Student: Which surface of the target does this binder cover?

Tutor: A mostly helical patch near the N-terminus of a bacterial DUF465 domain-containing protein.

Target: MLTPRDHLLTNHEEFRRLAQEHTQYSQRLEVLTQKRYLSEDEKLEEVRLKKLKLRLKDQMESIERQFRQQYGVNVA

Starting nanobody: QVQLQESGGGLVQPGGSLRLSCAASGSISDFKLLGWYRQPPGKQREWVATINSRGQTLYADSVKGRFAISRDNAKNTVYLQMNDLKPEDTAVYYCNAYSLTYNSWGQGTQVTVSS

Co-folded model of the target and the binder:
């Protein structure tokens, strides 16, 4: 049986987009965190990416919560 | 990036069967979700069926019991067996391969169910 996240990735277009954006920001952050030294612009970018990533996580969790409430009521 | 090509579409009478194939240019084992979507004439594309890397499947209510999705990782191919076809199943059918880093679509294959 598919997990709630896999179900949303299957047929929820916004959730699919948010998941890919979150991954793209995570990959860019990985690049920055592996550098020994960051420029001032790179330090600002790191802060911005962390904020954007958190916002995407919150949006995805909100969608997951709504989905679980709907299916949890039907399963319980 | 994996390229996808569908085949097996055509004209069929109501109650008939077709098997769609989706050949991938590379390994499909790395994709989290493999799926079939369809676009009926004049409508938006809609989800039909999905199979994950563990072989678990999910279907749209309109096709449950009539359609079956499967995969053959050795042939890098995804299938959609369509039975008991109805005029409302008429659409262009698209194969999709999804992961958190890639989202690949085929060009589509036409299925026409003529009463």
């Amino acid at each position: 049986m598919l997990t709630p996240r896999d179900h949303l990735l299957t047929n929820h277009e916004e959730f699919r987009r948010l998941a890919q954006e979150h991954t793209q920001y995570s990959q860019r952050l990985e690049v920055l965190t592996q550098k020994r030294y960051l420029s001032e612009d790179e330090k600002l970018e790191e802060v911005r990416l962390k904020k954007l990533k958190l916002r995407l996580k919150d949006q995805m969790e909100s969608i997951e919560r709504q989905f679980r409430q709907q299916y949890g009521v039907n399963v319980a | 990036q994996v390229q996808l090509q569908e085949s097996g579409g055509g004209l069929v009478q109501p109650g008939g069967s077709l098997r769609l194939s989706c050949a991938a240019s590379g390994s499909i084992s790395d994709f989290k979700l493999l799926g079939w979507y369809r676009q009926p004439p004049g409508k938006q594309r809609e989800w039909v069926a999905t199979i994950n890397s563990r072989g678990q499947t999910l279907y749209a209510d309109s096709v449950k019991g009539r359609f079956a999705i499967s995969r053959d990782n050795a042939k890098n191919t995804v299938y959609l067996q369509m039975n008991d076809l109805k005029p409302e199943d008429t659409a262009v059918y698209y194969c999709n391969a999804y992961s958190l880093t890639y989202n690949s679509w085929g060009q589509g294959t036409q299925v026409t169910v003529s009463s």

Nothing here is measured; every structure and outcome is a prediction. Numbering runs sequentially along each chain, without an antibody scheme. Substitutions are always in the binder, and each variant is compared with the template, the best design so far.

Student: True or false: T50S with Q56T strengthens binding.

Tutor: False; predicted binding weakens. In CDR2, T50 rests on target T10, while Q56 grazes target L2. Serine lacks threonine's methyl, which may cost packing, but the variant has no reliable pose to check.

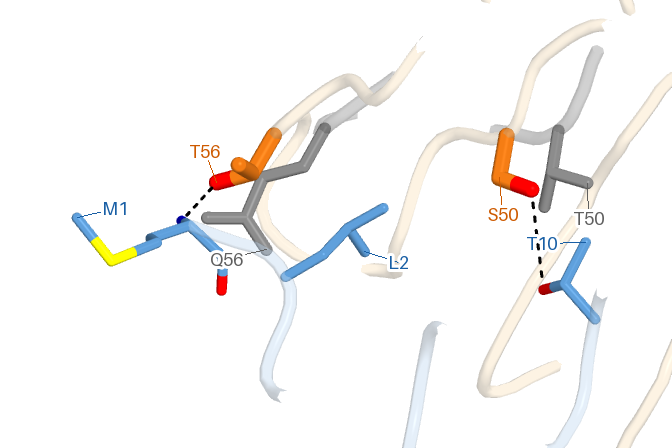
Q56T and T50S near target L2 and T10, with old side chains gray, new ones orange and target residues blue. These views use one predicted model apiece and draw its polar contacts as dashes; some don't hold up in repeat predictions, and the text doesn't count them.

Student: Will the target be bound less tightly after Q56V and Y98F?

Tutor: No, about equally tightly in the model, so the template stays. In CDR3, F98 keeps tyrosine's packing on target L9, R16 and Q20 but loses its hydrogen bond to the R16 backbone. V56 now packs against target L2. Either the hydroxyl matters little or the changes offset each other.

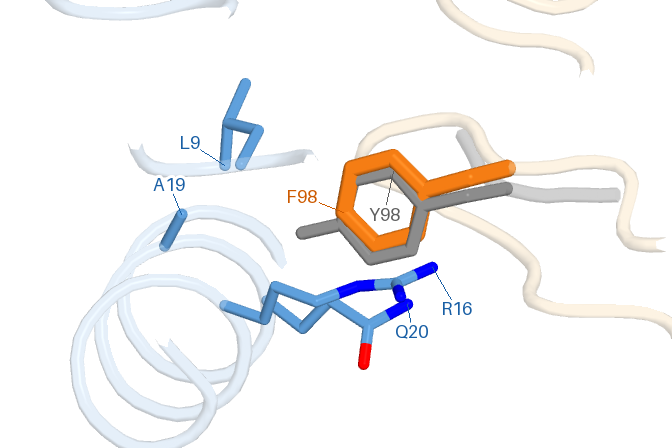
Y98F beside target L9, R16 and Q20.

Student: Does T50S with Q56Y bind more tightly than the template?

Tutor: No; predicted binding is weaker, and the pose is uncertain. Both variants with T50S lose, which casts suspicion on trimming the contact with target T10, though position 56 changes each time too.

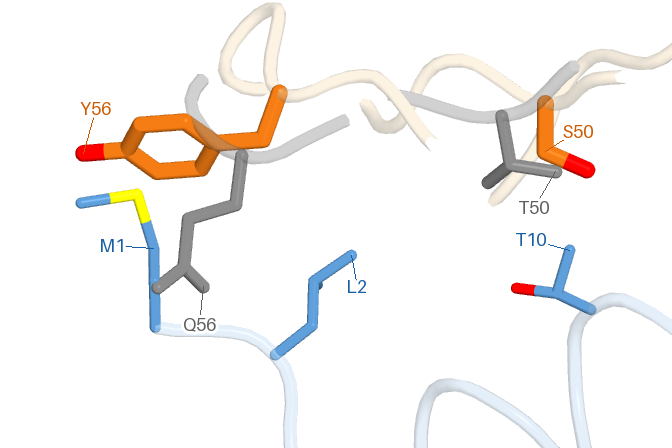
Q56Y and T50S near target L2 and T10.

Student: Can L58I with N96K out-bind the template?

Tutor: No, it is predicted to fall short, with no dependable pose. L58 in CDR2 lies against target L2 and H7, and N96 in CDR3 hydrogen-bonds to target R16. Lysine may bring like charges together there.

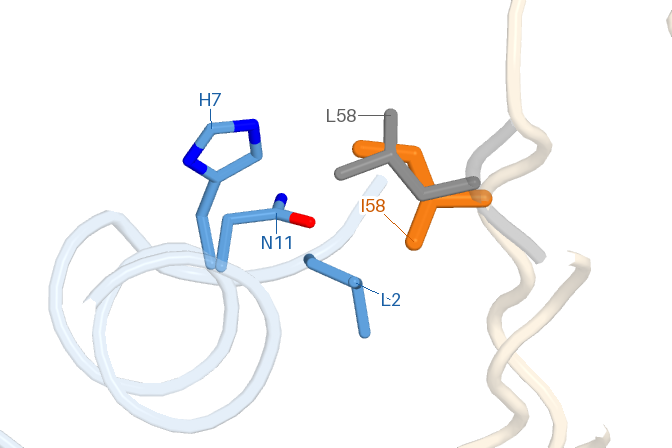
L58I near target L2 and H7.

Student: Does L33I with Y102Q lose or gain affinity?

Tutor: It gains predicted affinity and becomes the template. In CDR1, L33 packs on target L9; I33, branching nearer the backbone, also reaches T10. In CDR3, Y102 only brushes target Q20, whereas Q102 hydrogen-bonds to it through its own backbone. Binder Q56 also settles against target L2. Either substitution could be responsible.

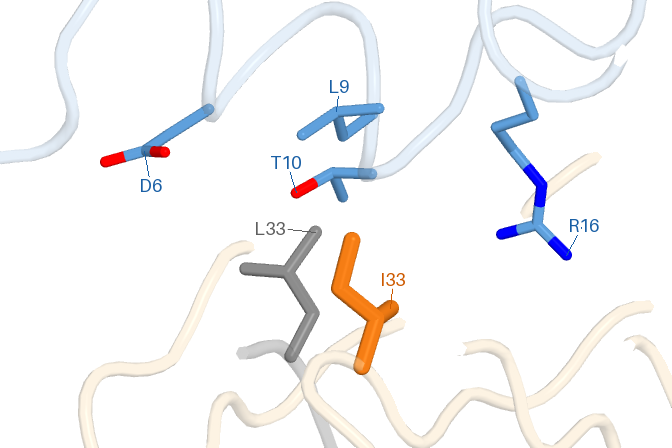
L33I beside target L9 and T10.

Student: Imagine changing this template only by N96S and Y98E. How does affinity compare?

Tutor: Predicted affinity is far lower, and no clear pose emerges. Glutamate might seem to suit target R16, but it removes the ring lying across L9, R16 and Q20, while serine may be too short for N96's hydrogen bond.

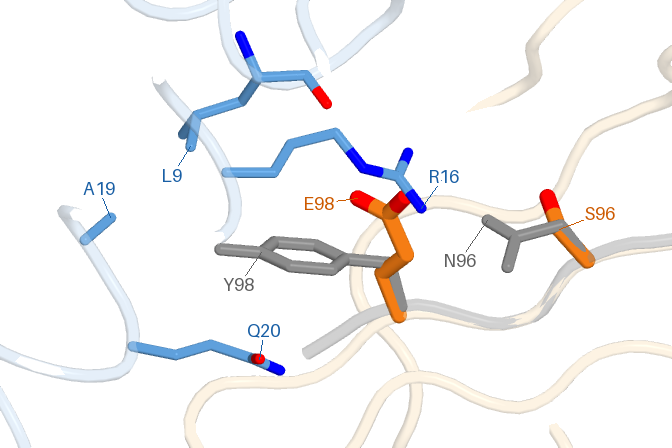
Y98E and N96S on the template's pose, near target L9, R16 and Q20.

Student: True or false: T50I with L100S strengthens binding.

Tutor: False; modelled binding is much weaker, with the placement unresolved. L100 in CDR3 covers target A19 and T23, which small, polar serine probably cannot do. Isoleucine also adds bulk beside target T10.

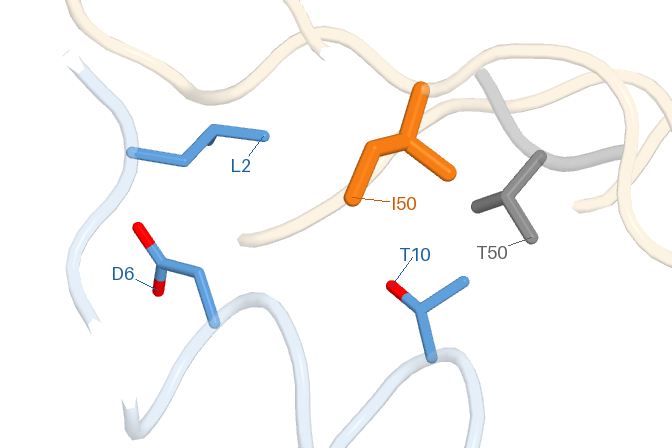
T50I near target T10.

Student: Is the target held less tightly after Y98R and N103L?

Tutor: Yes, far less tightly, by prediction. Leucine cannot make the side-chain hydrogen bonds available to N103, a CDR3 partner of target R16, and R98 may repel that same arginine. Without a firm pose, this remains inference.

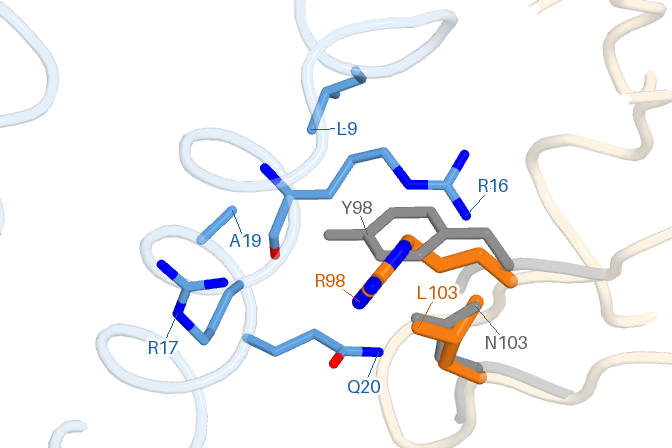
Y98R and N103L on the template's pose, near target R16 and Q20.

Student: Does Y98Q with S99T bind more tightly?

Tutor: No; predicted binding is much weaker, with no convincing pose. Glutamine is neutral, so losing the ring may matter regardless of charge. S99 bonds to target Q20 through its backbone, which threonine could in principle preserve.

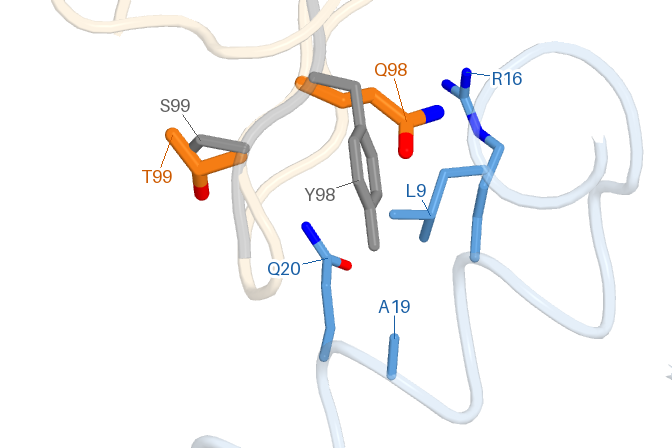
Y98Q and S99T on the template's pose, near target R16 and Q20.

Student: Can I33Y with N52Y out-bind the template?

Tutor: No, it falls far short in the prediction and finds no definite position. I33 fits against target L9 and T10, and N52 in CDR2 skims target L2. Two large rings may crowd this area.

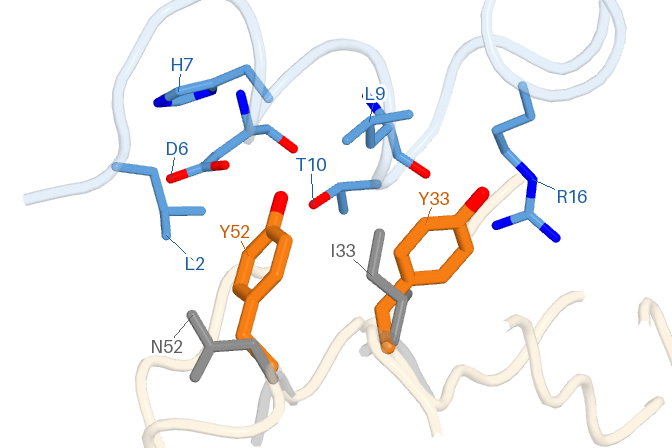
I33Y and N52Y on the template's pose, near target L2, L9 and T10.

Student: Does S99P with T101L lose or gain affinity?

Tutor: It loses predicted affinity, and its pose is doubtful. Proline has no backbone NH and restricts the loop, possibly disturbing S99's bond to target Q20. T101 only grazes target Q20, T23 and Q27, so its contacts explain little.

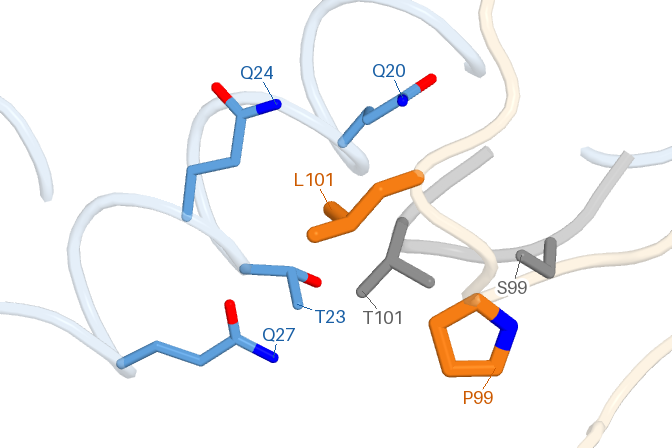
T101L and S99P near target Q20, T23 and Q27.

Student: Suppose only N96F and Y98R change. How does affinity compare?

Tutor: It is computed to be far lower, with no trustworthy pose. Phenylalanine cannot replace N96's hydrogen bond to target R16, and arginine replaces the ring packed against it, so R16 probably loses two partners.

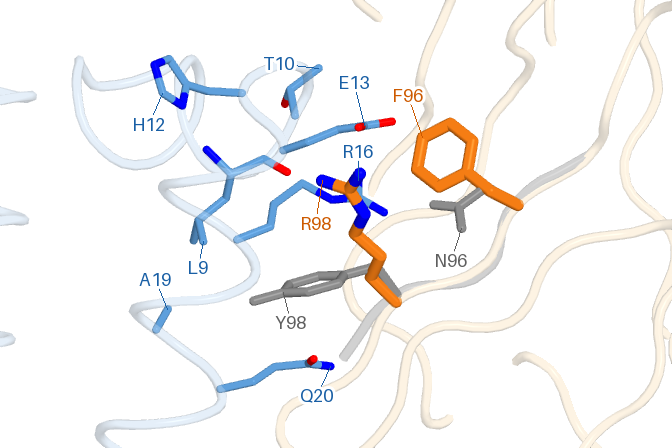
Y98R and N96F on the template's pose, near target E13 and R16.

Student: True or false: Y98R with T101N strengthens binding.

Tutor: False; predicted binding weakens, and the pose is unsettled. T101 has little contact to lose, so the missing ring over target L9, R16 and Q20 is the likelier cause.

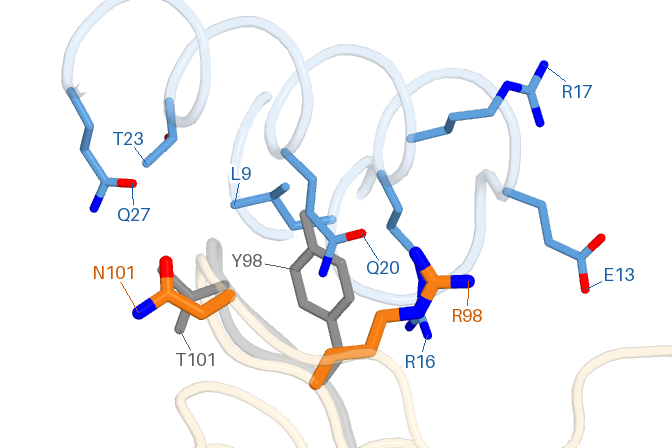
Y98R and T101N on the template's pose, near target R16, Q20 and T23.

Student: Will binding be looser after N52V and Q56V?

Tutor: Yes, much looser in the model, with no secure placement. Both positions face target L2. V56 appears in the earlier tie, so suspicion falls on N52V, although N52's faint contact does not explain so large a loss.

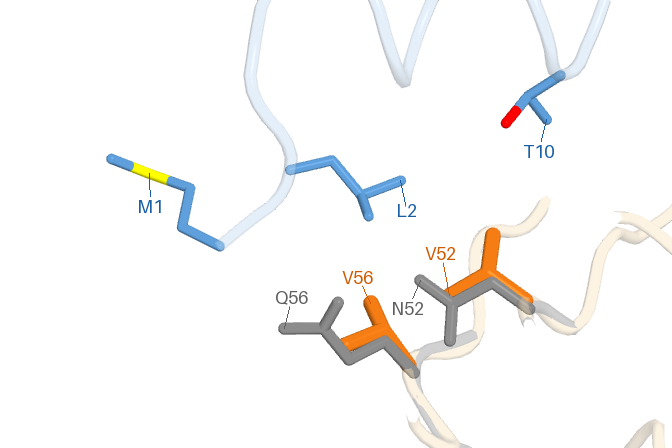
Q56V and N52V on the template's pose, near target L2 and T10.

Student: Does Q56S with Y98L bind more tightly?

Tutor: No; expected binding is far weaker, and the pose is unclear. Serine may not reach target L2 as Q56 does. Leucine is hydrophobic but lacks the flat face Y98 offers target L9, R16 and Q20.

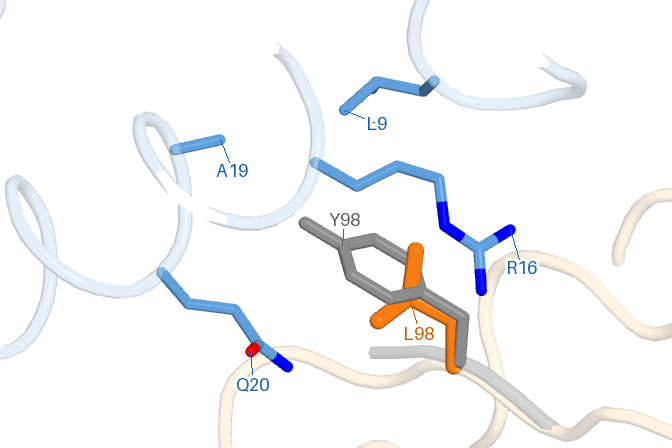
Y98L on the template's pose, near target L9, R16 and Q20.

Student: Can L58V with N103L out-bind the template?

Tutor: No, it is predicted to fall far short, without a reliable pose. Valine shortens the reach toward target L2 and H7, and N103L again removes a polar partner of target R16.

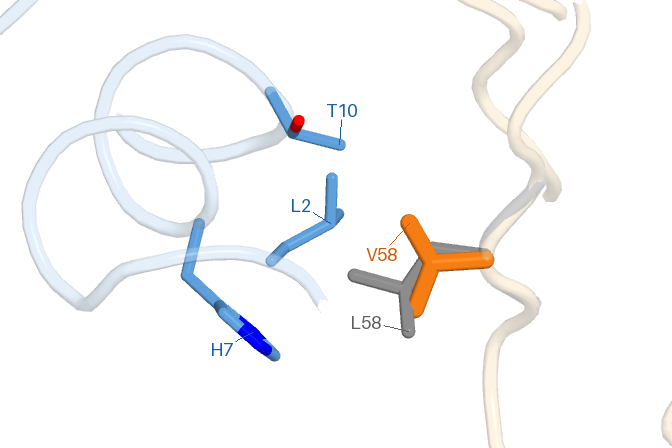
L58V on the template's pose, near target L2 and H7.

Student: Does I33F with L100I lose or gain affinity?

Tutor: It loses affinity in the prediction, and its placement is uncertain. Both positions stay hydrophobic, so shape may be the issue: a ring against target L9 and T10, or different branching against A19 and T23.

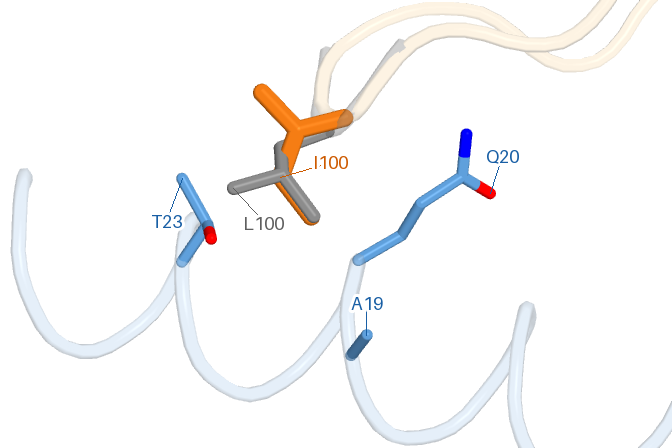
L100I near target A19 and T23.

Student: Picture the template with just L58F and Y98G. How does affinity compare?

Tutor: Predicted affinity is far lower, with no credible pose. Glycine removes the whole side chain covering target L9, R16 and Q20, while phenylalanine adds bulk beside target L2 and H7.

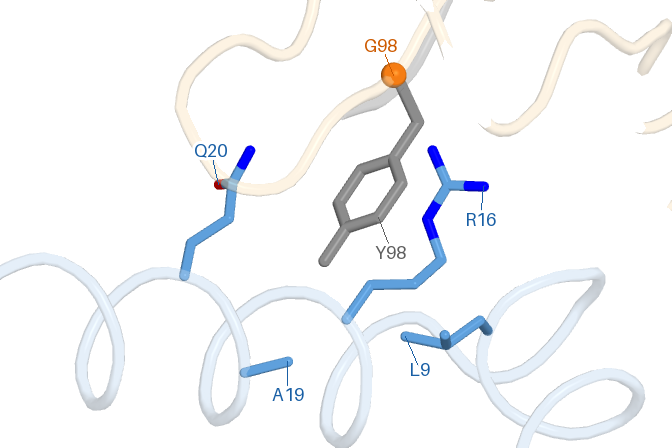
Y98G on the template's pose, near target L9, R16 and Q20.

Student: True or false: D30S with L58P strengthens binding.

Tutor: True; predicted binding improves greatly, and this becomes the template. The pose shifts, and P58 packs on target T10 in place of L58's contacts with L2 and H7. Binder K32 gains a salt bridge to target D6, I33 trades target T10 for R16, and framework Y37 exchanges its hydrogen bond to the T10 backbone for one to Q20. Framework W47 also leaves T10.

Position 30, in CDR1, has no steady contact before or after. Removing its negative charge might ease the approach to D6, or proline might reshape CDR2; the two cannot be separated.

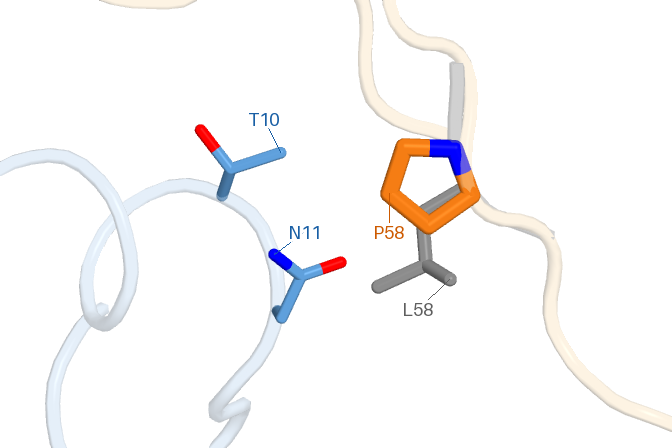
L58P near target T10 and N11, with the old binder laid onto the new pose.

Student: Which design is best overall?

Tutor: That one, carrying D30S, L33I, L58P and Y102Q. Its interface is confidently modelled, and its predicted binding is far better than the starting design's.

Final nanobody: QVQLQESGGGLVQPGGSLRLSCAASGSISSFKILGWYRQPPGKQREWVATINSRGQTPYADSVKGRFAISRDNAKNTVYLQMNDLKPEDTAVYYCNAYSLTQNSWGQGTQVTVSS

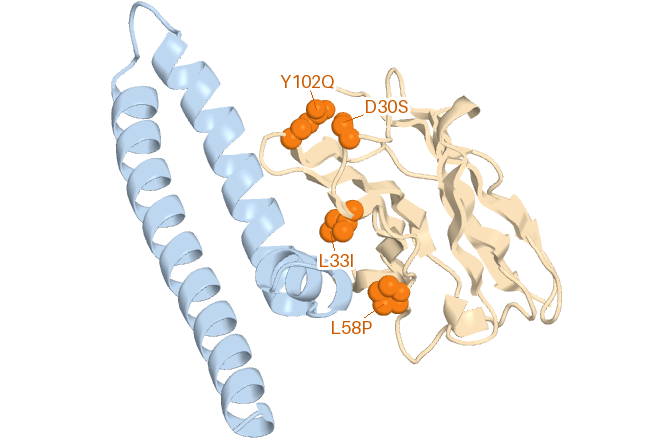
The whole final complex, with the target pale blue, the binder pale orange and side chains that differ from the start as orange spheres.

Student: So what does this target want from a binder?

Tutor: The predictions favor an aromatic ring at binder position 98, which finally spans target L9, A19, Q20 and T23. They favor compact I33 against target L9 and R16, P58 against T10, and W47 against E13 and R16. Binder L100 and R54 also touch the target, at T23 and L2.

Polar partners complete the modelled interface: binder K32 pairs with target D6, N52 hydrogen-bonds to T10, Y37 and N96 to Q20, and N103 to Q24 and, through its backbone, Q27.

The predictions argue against non-aromatic residues at 98, rings at 33, and replacing the asparagines at 52, 96 and 103. These warnings come from paired substitutions made before the pose shifts, so they are tentative for any single position.